The target is a cupin type-2 domain-containing protein from Trametes.

Target sequence: MARFQPNTQPPKGFAIFRNIQELASESDKFRRVVWTGTHSQFVIMTVPVGGEIGQETHTVDQHLFFLSGKGQAIQDGTQTNEIHPGDLVIVPAGTLHNFKNLGPTPLIVATIYAPAEHKADTVHDSLEQGEKLEEEGKDEPPSWAKAK

Starting antibody Fv, with VH and VL each numbered sequentially: VH: DVQLQESGPSLVKPSQTLSLTCSVTGDPRKVLVLSWIRKFPGNRLEYMGYVTLRGVTLYNPSLKSRISITRDTSKNQYYLDLNSVTTEDTATYYCANYKGKYWGQGTLVTVSA VL: DIVLTQSPATLSVTPGNSVSLSCRASQSIGTKLHWYQQKSHESPRLLIKYATLLLSGIPSRFSGSGSGTDFTLSINSVETEDFGMYFCQQSRNNPYTFGGGTKLEIK

Predicted complex (target, then binder):
Amino acid sequence: MARFQPNTQPPKGFAIFRNIQELASESDKFRRVVWTGTHSQFVIMTVPVGGEIGQETHTVDQHLFFLSGKGQAIQDGTQTNEIHPGDLVIVPAGTLHNFKNLGPTPLIVATIYAPAEHKADTVHDSLEQGEKLEEEGKDEPPSWAKAK
Amino acid sequence: DVQLQESGPSLVKPSQTLSLTCSVTGDPRKVLVLSWIRKFPGNRLEYMGYVTLRGVTLYNPSLKSRISITRDTSKNQYYLDLNSVTTEDTATYYCANYKGKYWGQGTLVTVSA
Amino acid sequence: DIVLTQSPATLSVTPGNSVSLSCRASQSIGTKLHWYQQKSHESPRLLIKYATLLLSGIPSRFSGSGSGTDFTLSINSVETEDFGMYFCQQSRNNPYTFGGGTKLEIK
């Protein structure tokens, strides 16, 4: 099992993550921040069977690379598209969005926020736990990684 | 730390358009999707619809022919227009962020001849 | 439309006692049920989202439970500031809908 050691200080060089499909599959957490830079943040997510990422909007762009499972992208609460392994969805800042797991297996996602959206060492066990931490102000990105 | 405030006329005549403004001050990142809700006499609440930061709307189907929710990003203001009002539209009107944490104070609008 | 039925319509309680307020949905809404408090001349105040998640700043005597069609808001040891109206709201389907409310009043 790969060890997850997210950086909490600005990175000083490039980082290499070998075989991101295997890396993402080793985490069973709903959300796990892997790496945070001054301009972007790499996060992996596991959405359980019957689950969803949650309807939300944010002030940053998000790229979602779907690695395994079958999903549904929902734009603005109304427009839907089926999502399959190998697909990329790009959510521009300000877009109301959600992603649901439609399949019988976990939906595995590698995602990049630009700039960072989450605390540098965030781990959310579930959608509900993550929402609680965000409500409590306990999931803010580092000051050196915040949107300007 | 965000504040919402409704403004507009308190009295509107039947068949006219009810027009309200929601002004947002403070952290704009707290209000990315803005909703309008109204409370009728007798404590019945109705969700009217929302507008997203990108200008996309979702309306309660019962109001779809009469409602318009819009925004002006340069003023941090959101607008509700409800056409062809009747006395049945008498209510206290609220703006709120989509997730429901931040609400305006509400404004009573009476529709009466 | 998803109909939310709240019961009882009025609940009289002596401060210090505990109460439970019911909200029933006409079809399953999963956990997409939220609870609001509204006191006279005030705006609604969100207490609980997603059936069980207590918002920051809301006293711990408030709790929520349930999923699917049956939901409960519980207040342990009611205080005088708790009297007012309580509404449930679903966010599963458009139009989002509110329950008819429960009035919590002093006995």

All structures and binding effects described here come from computation, not from experiment.

## Variant 1

Would you expect VH L32->N/VH V33->W/VL Y50->H to help this binder engage the target? No, it should greatly hinder engagement.

In the starting design, VH L32 rests against target T57, H58 and T59, VH V33 grazes target T57 and L96, and VL Y50 lies against target E131. The variant cannot be placed reliably on the target, so there are no new contacts to explain the loss. The starting design remains the parent.

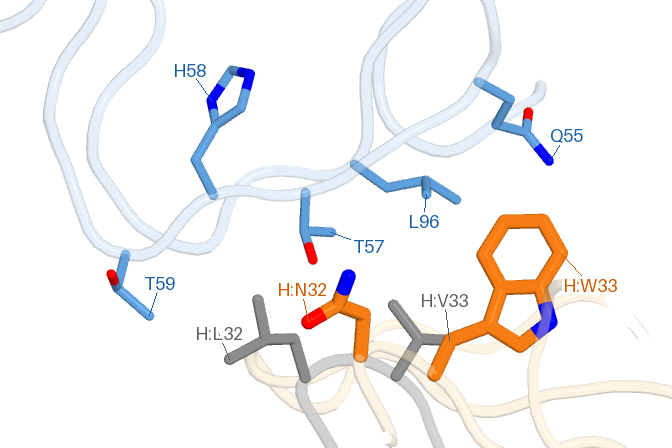
VH L32->N/VH V33->W near target T57, H58, T59 and L96, with old side chains gray, new ones orange and target residues blue. These views use one predicted model apiece and draw its polar contacts as dashes; a bond that most other predictions lack is treated as absent in the text.

## Variant 2

Does VL L53->I do anything to binding at all? Yes, it greatly strengthens predicted binding.

Both side chains pack against E131 and K132 on a target helix. Elsewhere, VH T52 gains a hydrogen bond to target D76 and VL K49 settles against target E135, while VH L32 and VL S56 lose some packing. Isoleucine branches closer to the backbone and may seat the binder better. This variant becomes the parent.

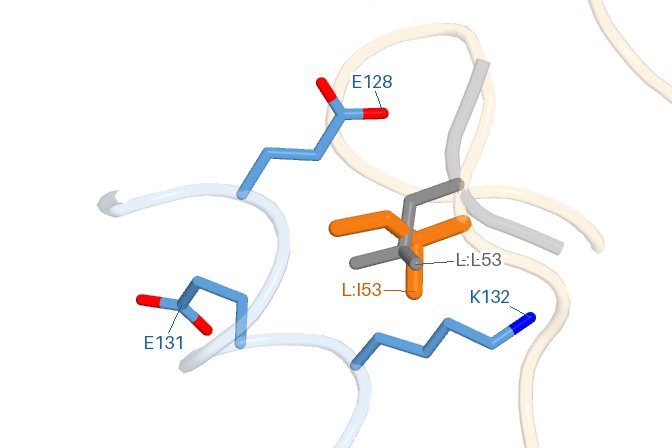
VL L53->I beside target E128, E131 and K132.

## Variant 3

Does VH L53->F compromise binding relative to the parent? No, it is predicted to roughly match it.

Leucine and phenylalanine both lie against target G94. Glycine has no side chain, so the larger ring may find little extra surface to cover. The parent is kept.

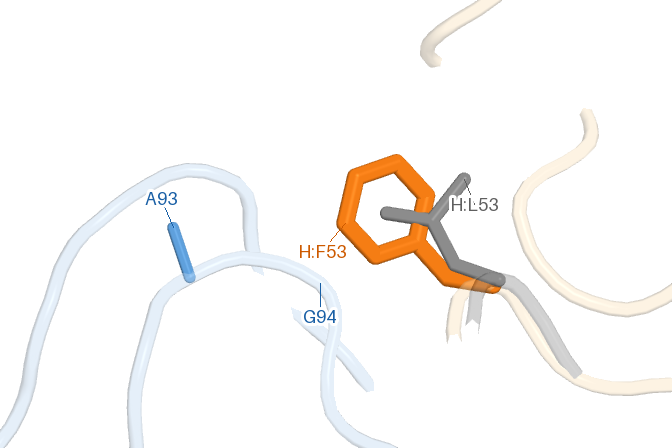
VH L53->F beside target A93 and G94.

## Variant 4

How would you characterise the binding outcome of VL L55->N? Predicted binding is severely impaired.

VL L55 packs against target E135, whereas the asparagine variant has no dependable modelled position. Glutamate has a nonpolar stem below its charged tip, which plausibly suits a hydrophobic neighbour better than a polar amide. The substitution is dropped.

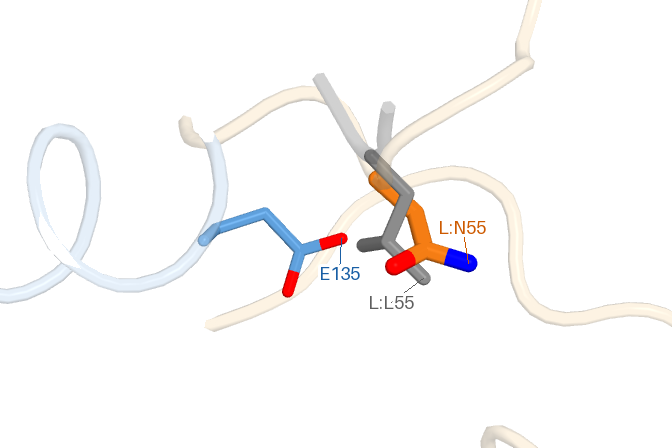
VL L55->N beside target E135.

## Variant 5

Would you expect VH L58->V/VL G30->K/VL T52->S to help engagement? No, it should hinder it.

VH V58 sits more closely on target T78 than leucine does, and VL K30 adds a hydrogen bond to the backbone of target G50. However, VL S52 lacks threonine's hydrogen bond to target E128, and VH T52 leaves target L96. The losses may outweigh the gains, but no single substitution can be blamed. The parent stays.

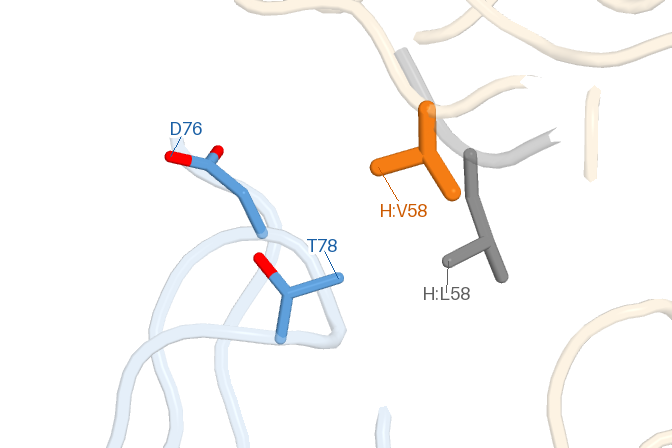
VH L58->V near target D76 and T78.

## Variant 6

Does VL L55->V do anything to binding? Not really, it is computed to be about neutral.

The shorter valine only brushes target E135, while neighbouring VL S56 trades a hydrogen bond to that residue for packing. Set beside the asparagine result, this suggests that nonpolar character matters more here than reach. The parent keeps leucine.

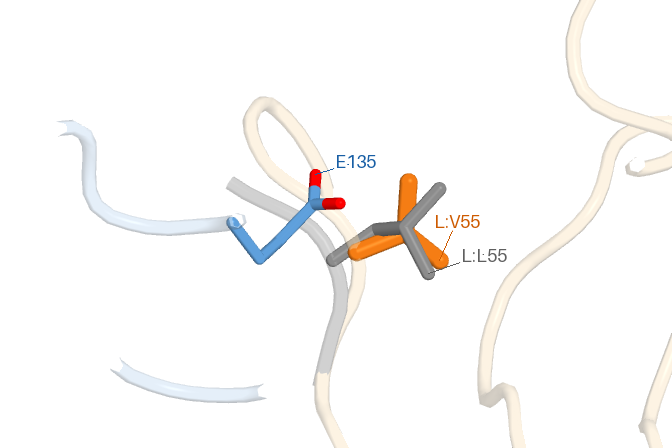
VL L55->V beside target E135.

## Variant 7

Does VH R29->Q/VH V33->A/VH Y98->R compromise binding relative to the parent? Yes, it is predicted to compromise it badly.

VH Q29 and VH A33 lose their predecessors' contacts with target T59 and L96, respectively. VH Y98 hydrogen-bonds to target Q55 and packs against Q55 and L96, but arginine instead forms salt bridges with target E131 and E135, and the binder sits differently. These charge pairs apparently cannot replace the hold on the target's loops. Nothing is carried forward.

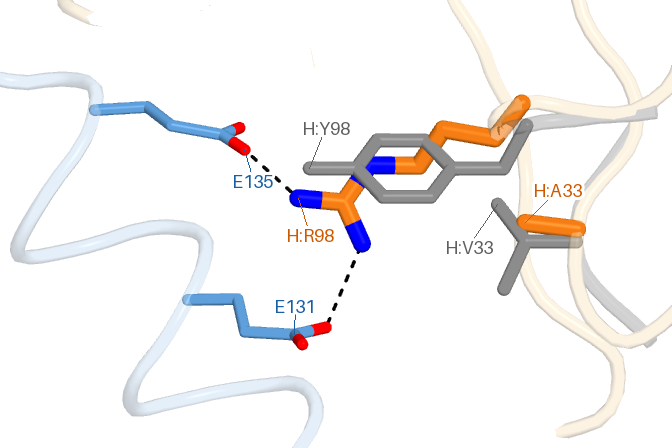
VH Y98->R/VH V33->A with target E131 and E135, the old binder overlaid on the new pose.

## Variant 8

What is the binding outcome of VH L32->F/VH Y98->D/VL T52->N? Modelled binding is essentially unchanged.

VH F32 extends leucine's contact with target T57 to T59 and G94. VH D98 gives up target Q55 and L96 for a hydrogen bond to T57. The VL T52 bond to target E128 disappears, as does VH R29 packing against target T59. Gains and losses may cancel, and the parent stands.

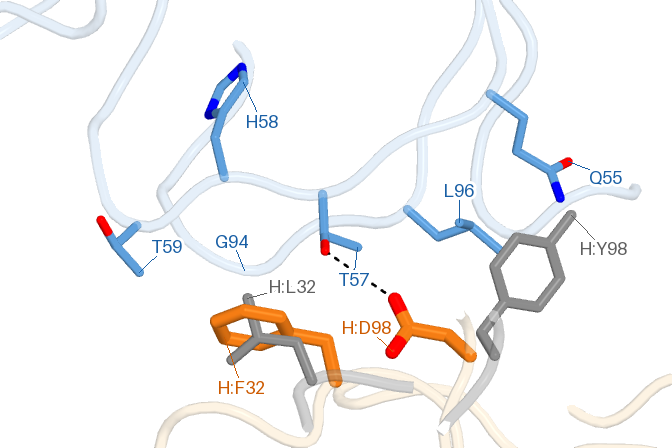
VH L32->F/VH Y98->D among target Q55, T57, T59, G94 and L96.

## Variant 9

Would you expect VH L58->I/VL K49->R/VL L55->V to help the binder engage? No, engagement should suffer.

The framework residue VL K49 forms salt bridges with target E131 and E135, but arginine keeps only the latter. VH I58 closes on target T78 and VL V55 still meets target E135, yet VH T52 and VL S56 each lose a hydrogen bond. Valine alone is neutral, so suspicion falls on the other substitutions or the combination. The parent is retained.

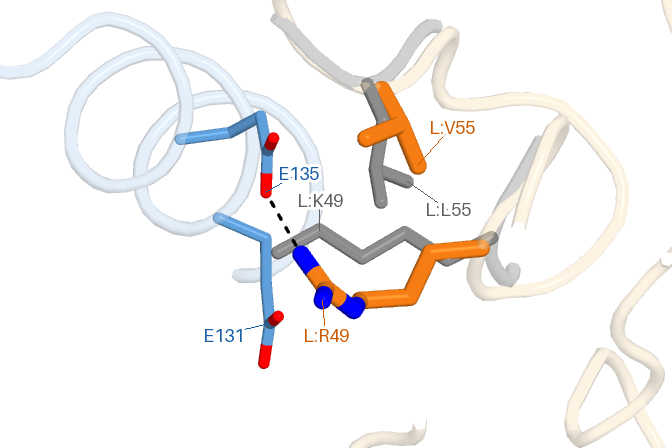
VL K49->R/VL L55->V beside target E131 and E135.

## Variant 10

Does VH Y98->S affect binding at all? Yes, it is predicted to weaken it.

Tyrosine's hydrogen bond to target Q55 and its packing against Q55 and L96 vanish, probably because serine is too short to reach. VH T52 also loses its bond to target D76, although VH L32 regains target T59. Tyrosine stays in the parent.

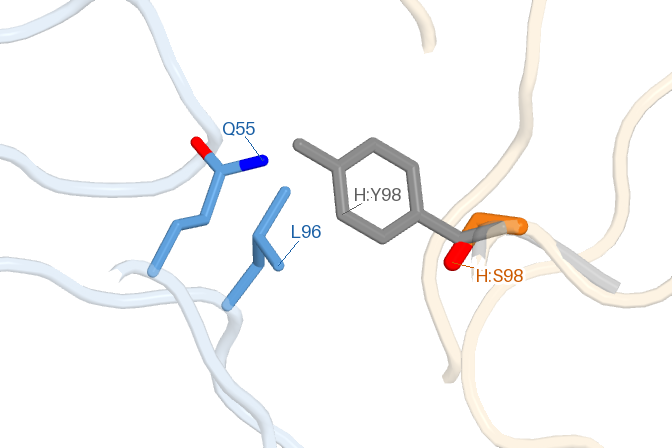
VH Y98->S near target Q55 and L96.

## Variant 11

Does VH L32->I/VH Y50->L/VL Y50->H compromise binding? Yes, the computed loss is large.

VH I32 adds target H58 and T59 to its contacts, and VL H50 adds a hydrogen bond to target E131. But VH L50 lacks tyrosine's bond to the target D76 backbone and scarcely reaches L96, while VH V33 and VH T52 lose target L96 and D76, respectively. Disruption of this patch is a plausible cause, though no variant isolates it. The set is discarded.

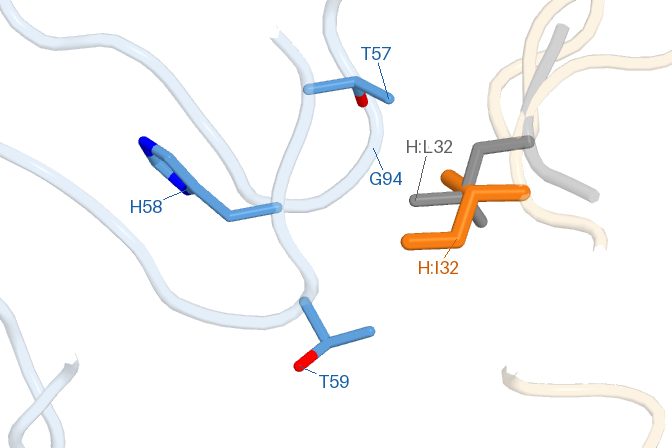
VH L32->I beside target T57, H58, T59 and G94.

## Variant 12

How would you characterise the outcome of VH R54->H/VH V56->A/VL S91->D? Predicted binding is improved.

VH H54 exchanges arginine's salt bridge with target D76 for a hydrogen bond to the target A93 backbone and packing against T95. VH A56 still touches target D76, and VL position 91 makes no lasting contact before or after. The compact ring may suit this target loop, but the credit cannot be divided. All three substitutions enter the new parent.

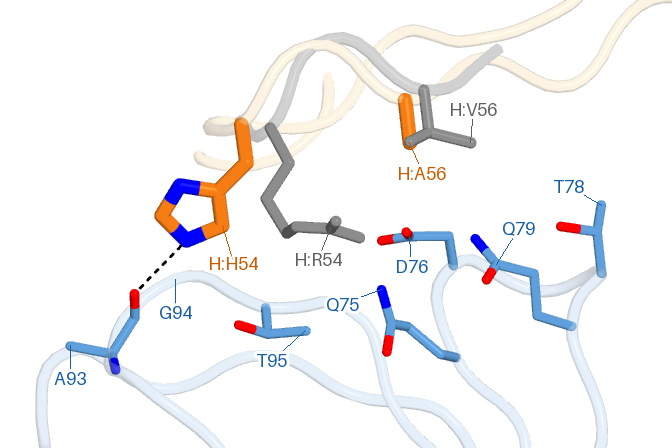
VH R54->H/VH V56->A among target D76, T78, A93, G94 and T95.

## Variant 13

Would you expect VH L32->Q/VH K99->N/VL Y50->K to help engagement? No, predicted engagement seems unaffected.

VH Q32 meets target G94 in place of T57 and H58, and VH N99 loses lysine's hydrogen bond to the target Q55 backbone. VL K50 preserves packing against target E131 and adds a salt bridge to it, perhaps offsetting the losses. The parent is unchanged.

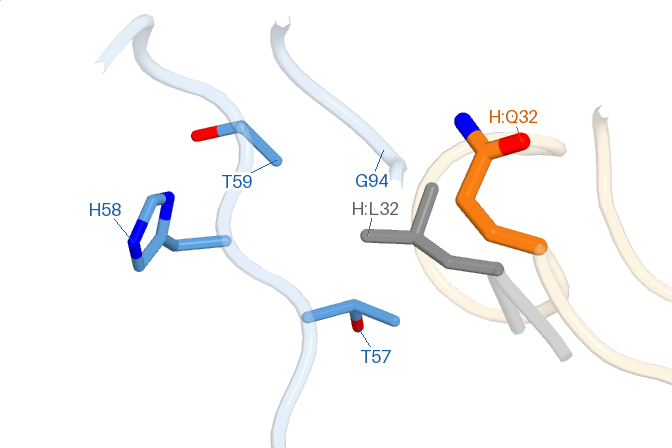
VH L32->Q near target T57, H58, T59 and G94.

## Variant 14

Does VL K49->S do anything to binding? Yes, it weakens modelled binding.

Lysine lies along target E135 and pairs with its charge, while the short, uncharged serine makes no stable contact. VH K101 picks up a salt bridge to that glutamate, apparently without making up the difference. The parent keeps lysine.

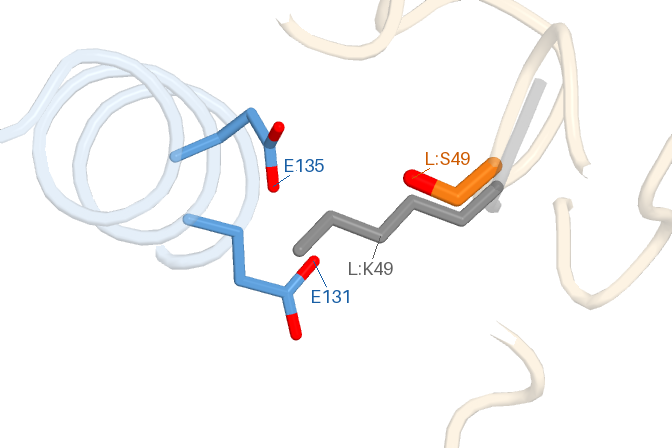
VL K49->S near target E131 and E135.

## Variant 15

Does VH K101->L compromise binding relative to the parent? Yes, predicted binding falls sharply.

Both side chains only graze target E135, and VL K49 loses its packing there. These small changes do not explain so large an effect, although removing positive charge near an acidic helix may contribute. The substitution is not kept.

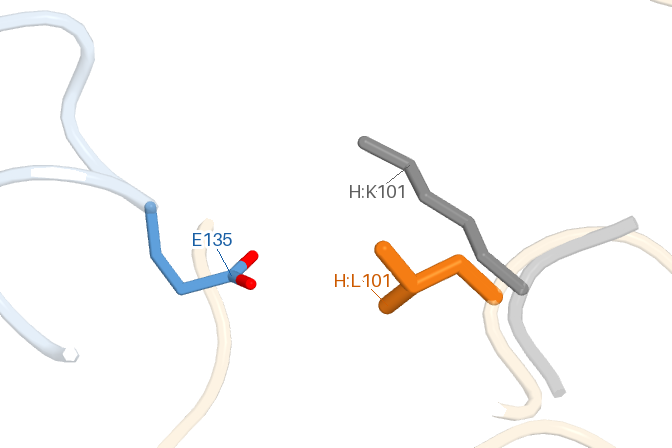
VH K101->L near target E135.

## Variant 16

What is the binding outcome of VH L53->F/VH Y98->L/VL R92->E? Binding is predicted to improve.

VH F53, neutral alone in an earlier parent, again rests on target G94. VH L98 gives up target Q55 but keeps the hydrophobic contact with L96. VL E92 removes a like-charge pairing with target K100 but creates another with target E52. The contacts do not clearly account for the gain. All three substitutions are carried forward.

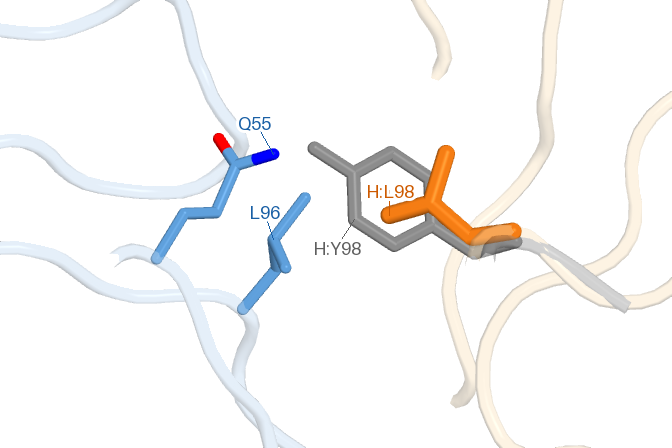
VH Y98->L beside target Q55 and L96.

## What the predictions favor

Variant 16 is the best design overall, with a confidently modelled interface and far better predicted binding than the start. It carries VH L53->F/R54->H/V56->A/Y98->L and VL L53->I/S91->D/R92->E.

Final sequence: VH: DVQLQESGPSLVKPSQTLSLTCSVTGDPRKVLVLSWIRKFPGNRLEYMGYVTFHGATLYNPSLKSRISITRDTSKNQYYLDLNSVTTEDTATYYCANLKGKYWGQGTLVTVSA VL: DIVLTQSPATLSVTPGNSVSLSCRASQSIGTKLHWYQQKSHESPRLLIKYATILLSGIPSRFSGSGSGTDFTLSINSVETEDFGMYFCQQDENNPYTFGGGTKLEIK

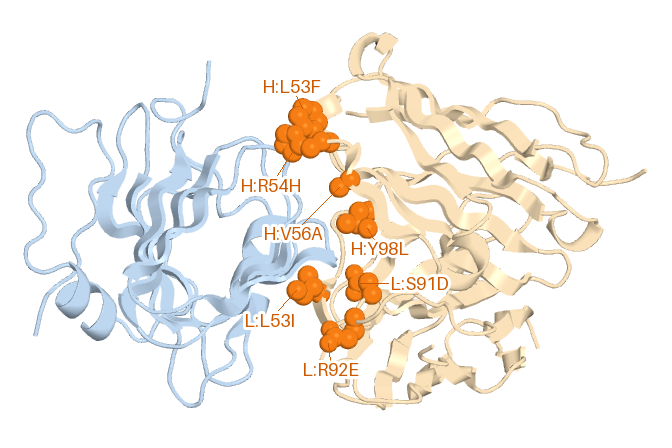
The final complex, with the target pale blue, the binder pale orange and side chains that differ from the start as orange spheres.

At the target helix bearing E131 and E135, the predictions favor positive charge alongside nonpolar packing: lysines at VL 49 and VH 101, isoleucine at VL 53, and leucine or valine at VL 55. Single substitutions support each of these preferences. VL Y50 adds packing, and VL S56 adds hydrogen bonds.

At the target's loops, they favor hydrophobic cover for L96, supplied by VH V33, VH Y50 and leucine or tyrosine at VH 98. Around this patch, VH Y50, VH H54 and VH K99 hydrogen-bond to the target backbone, and VL K32 pairs with target E52. VH 53 accepts leucine or phenylalanine, while VH H54, VH A56 and VH L98 are favored only as parts of combinations.

The predictions argue against serine at VL 49 or VH 98, asparagine at VL 55 and leucine at VH 101. They also disfavor combinations that strip contacts from target D76 and L96, even when new hydrogen bonds or salt bridges appear elsewhere.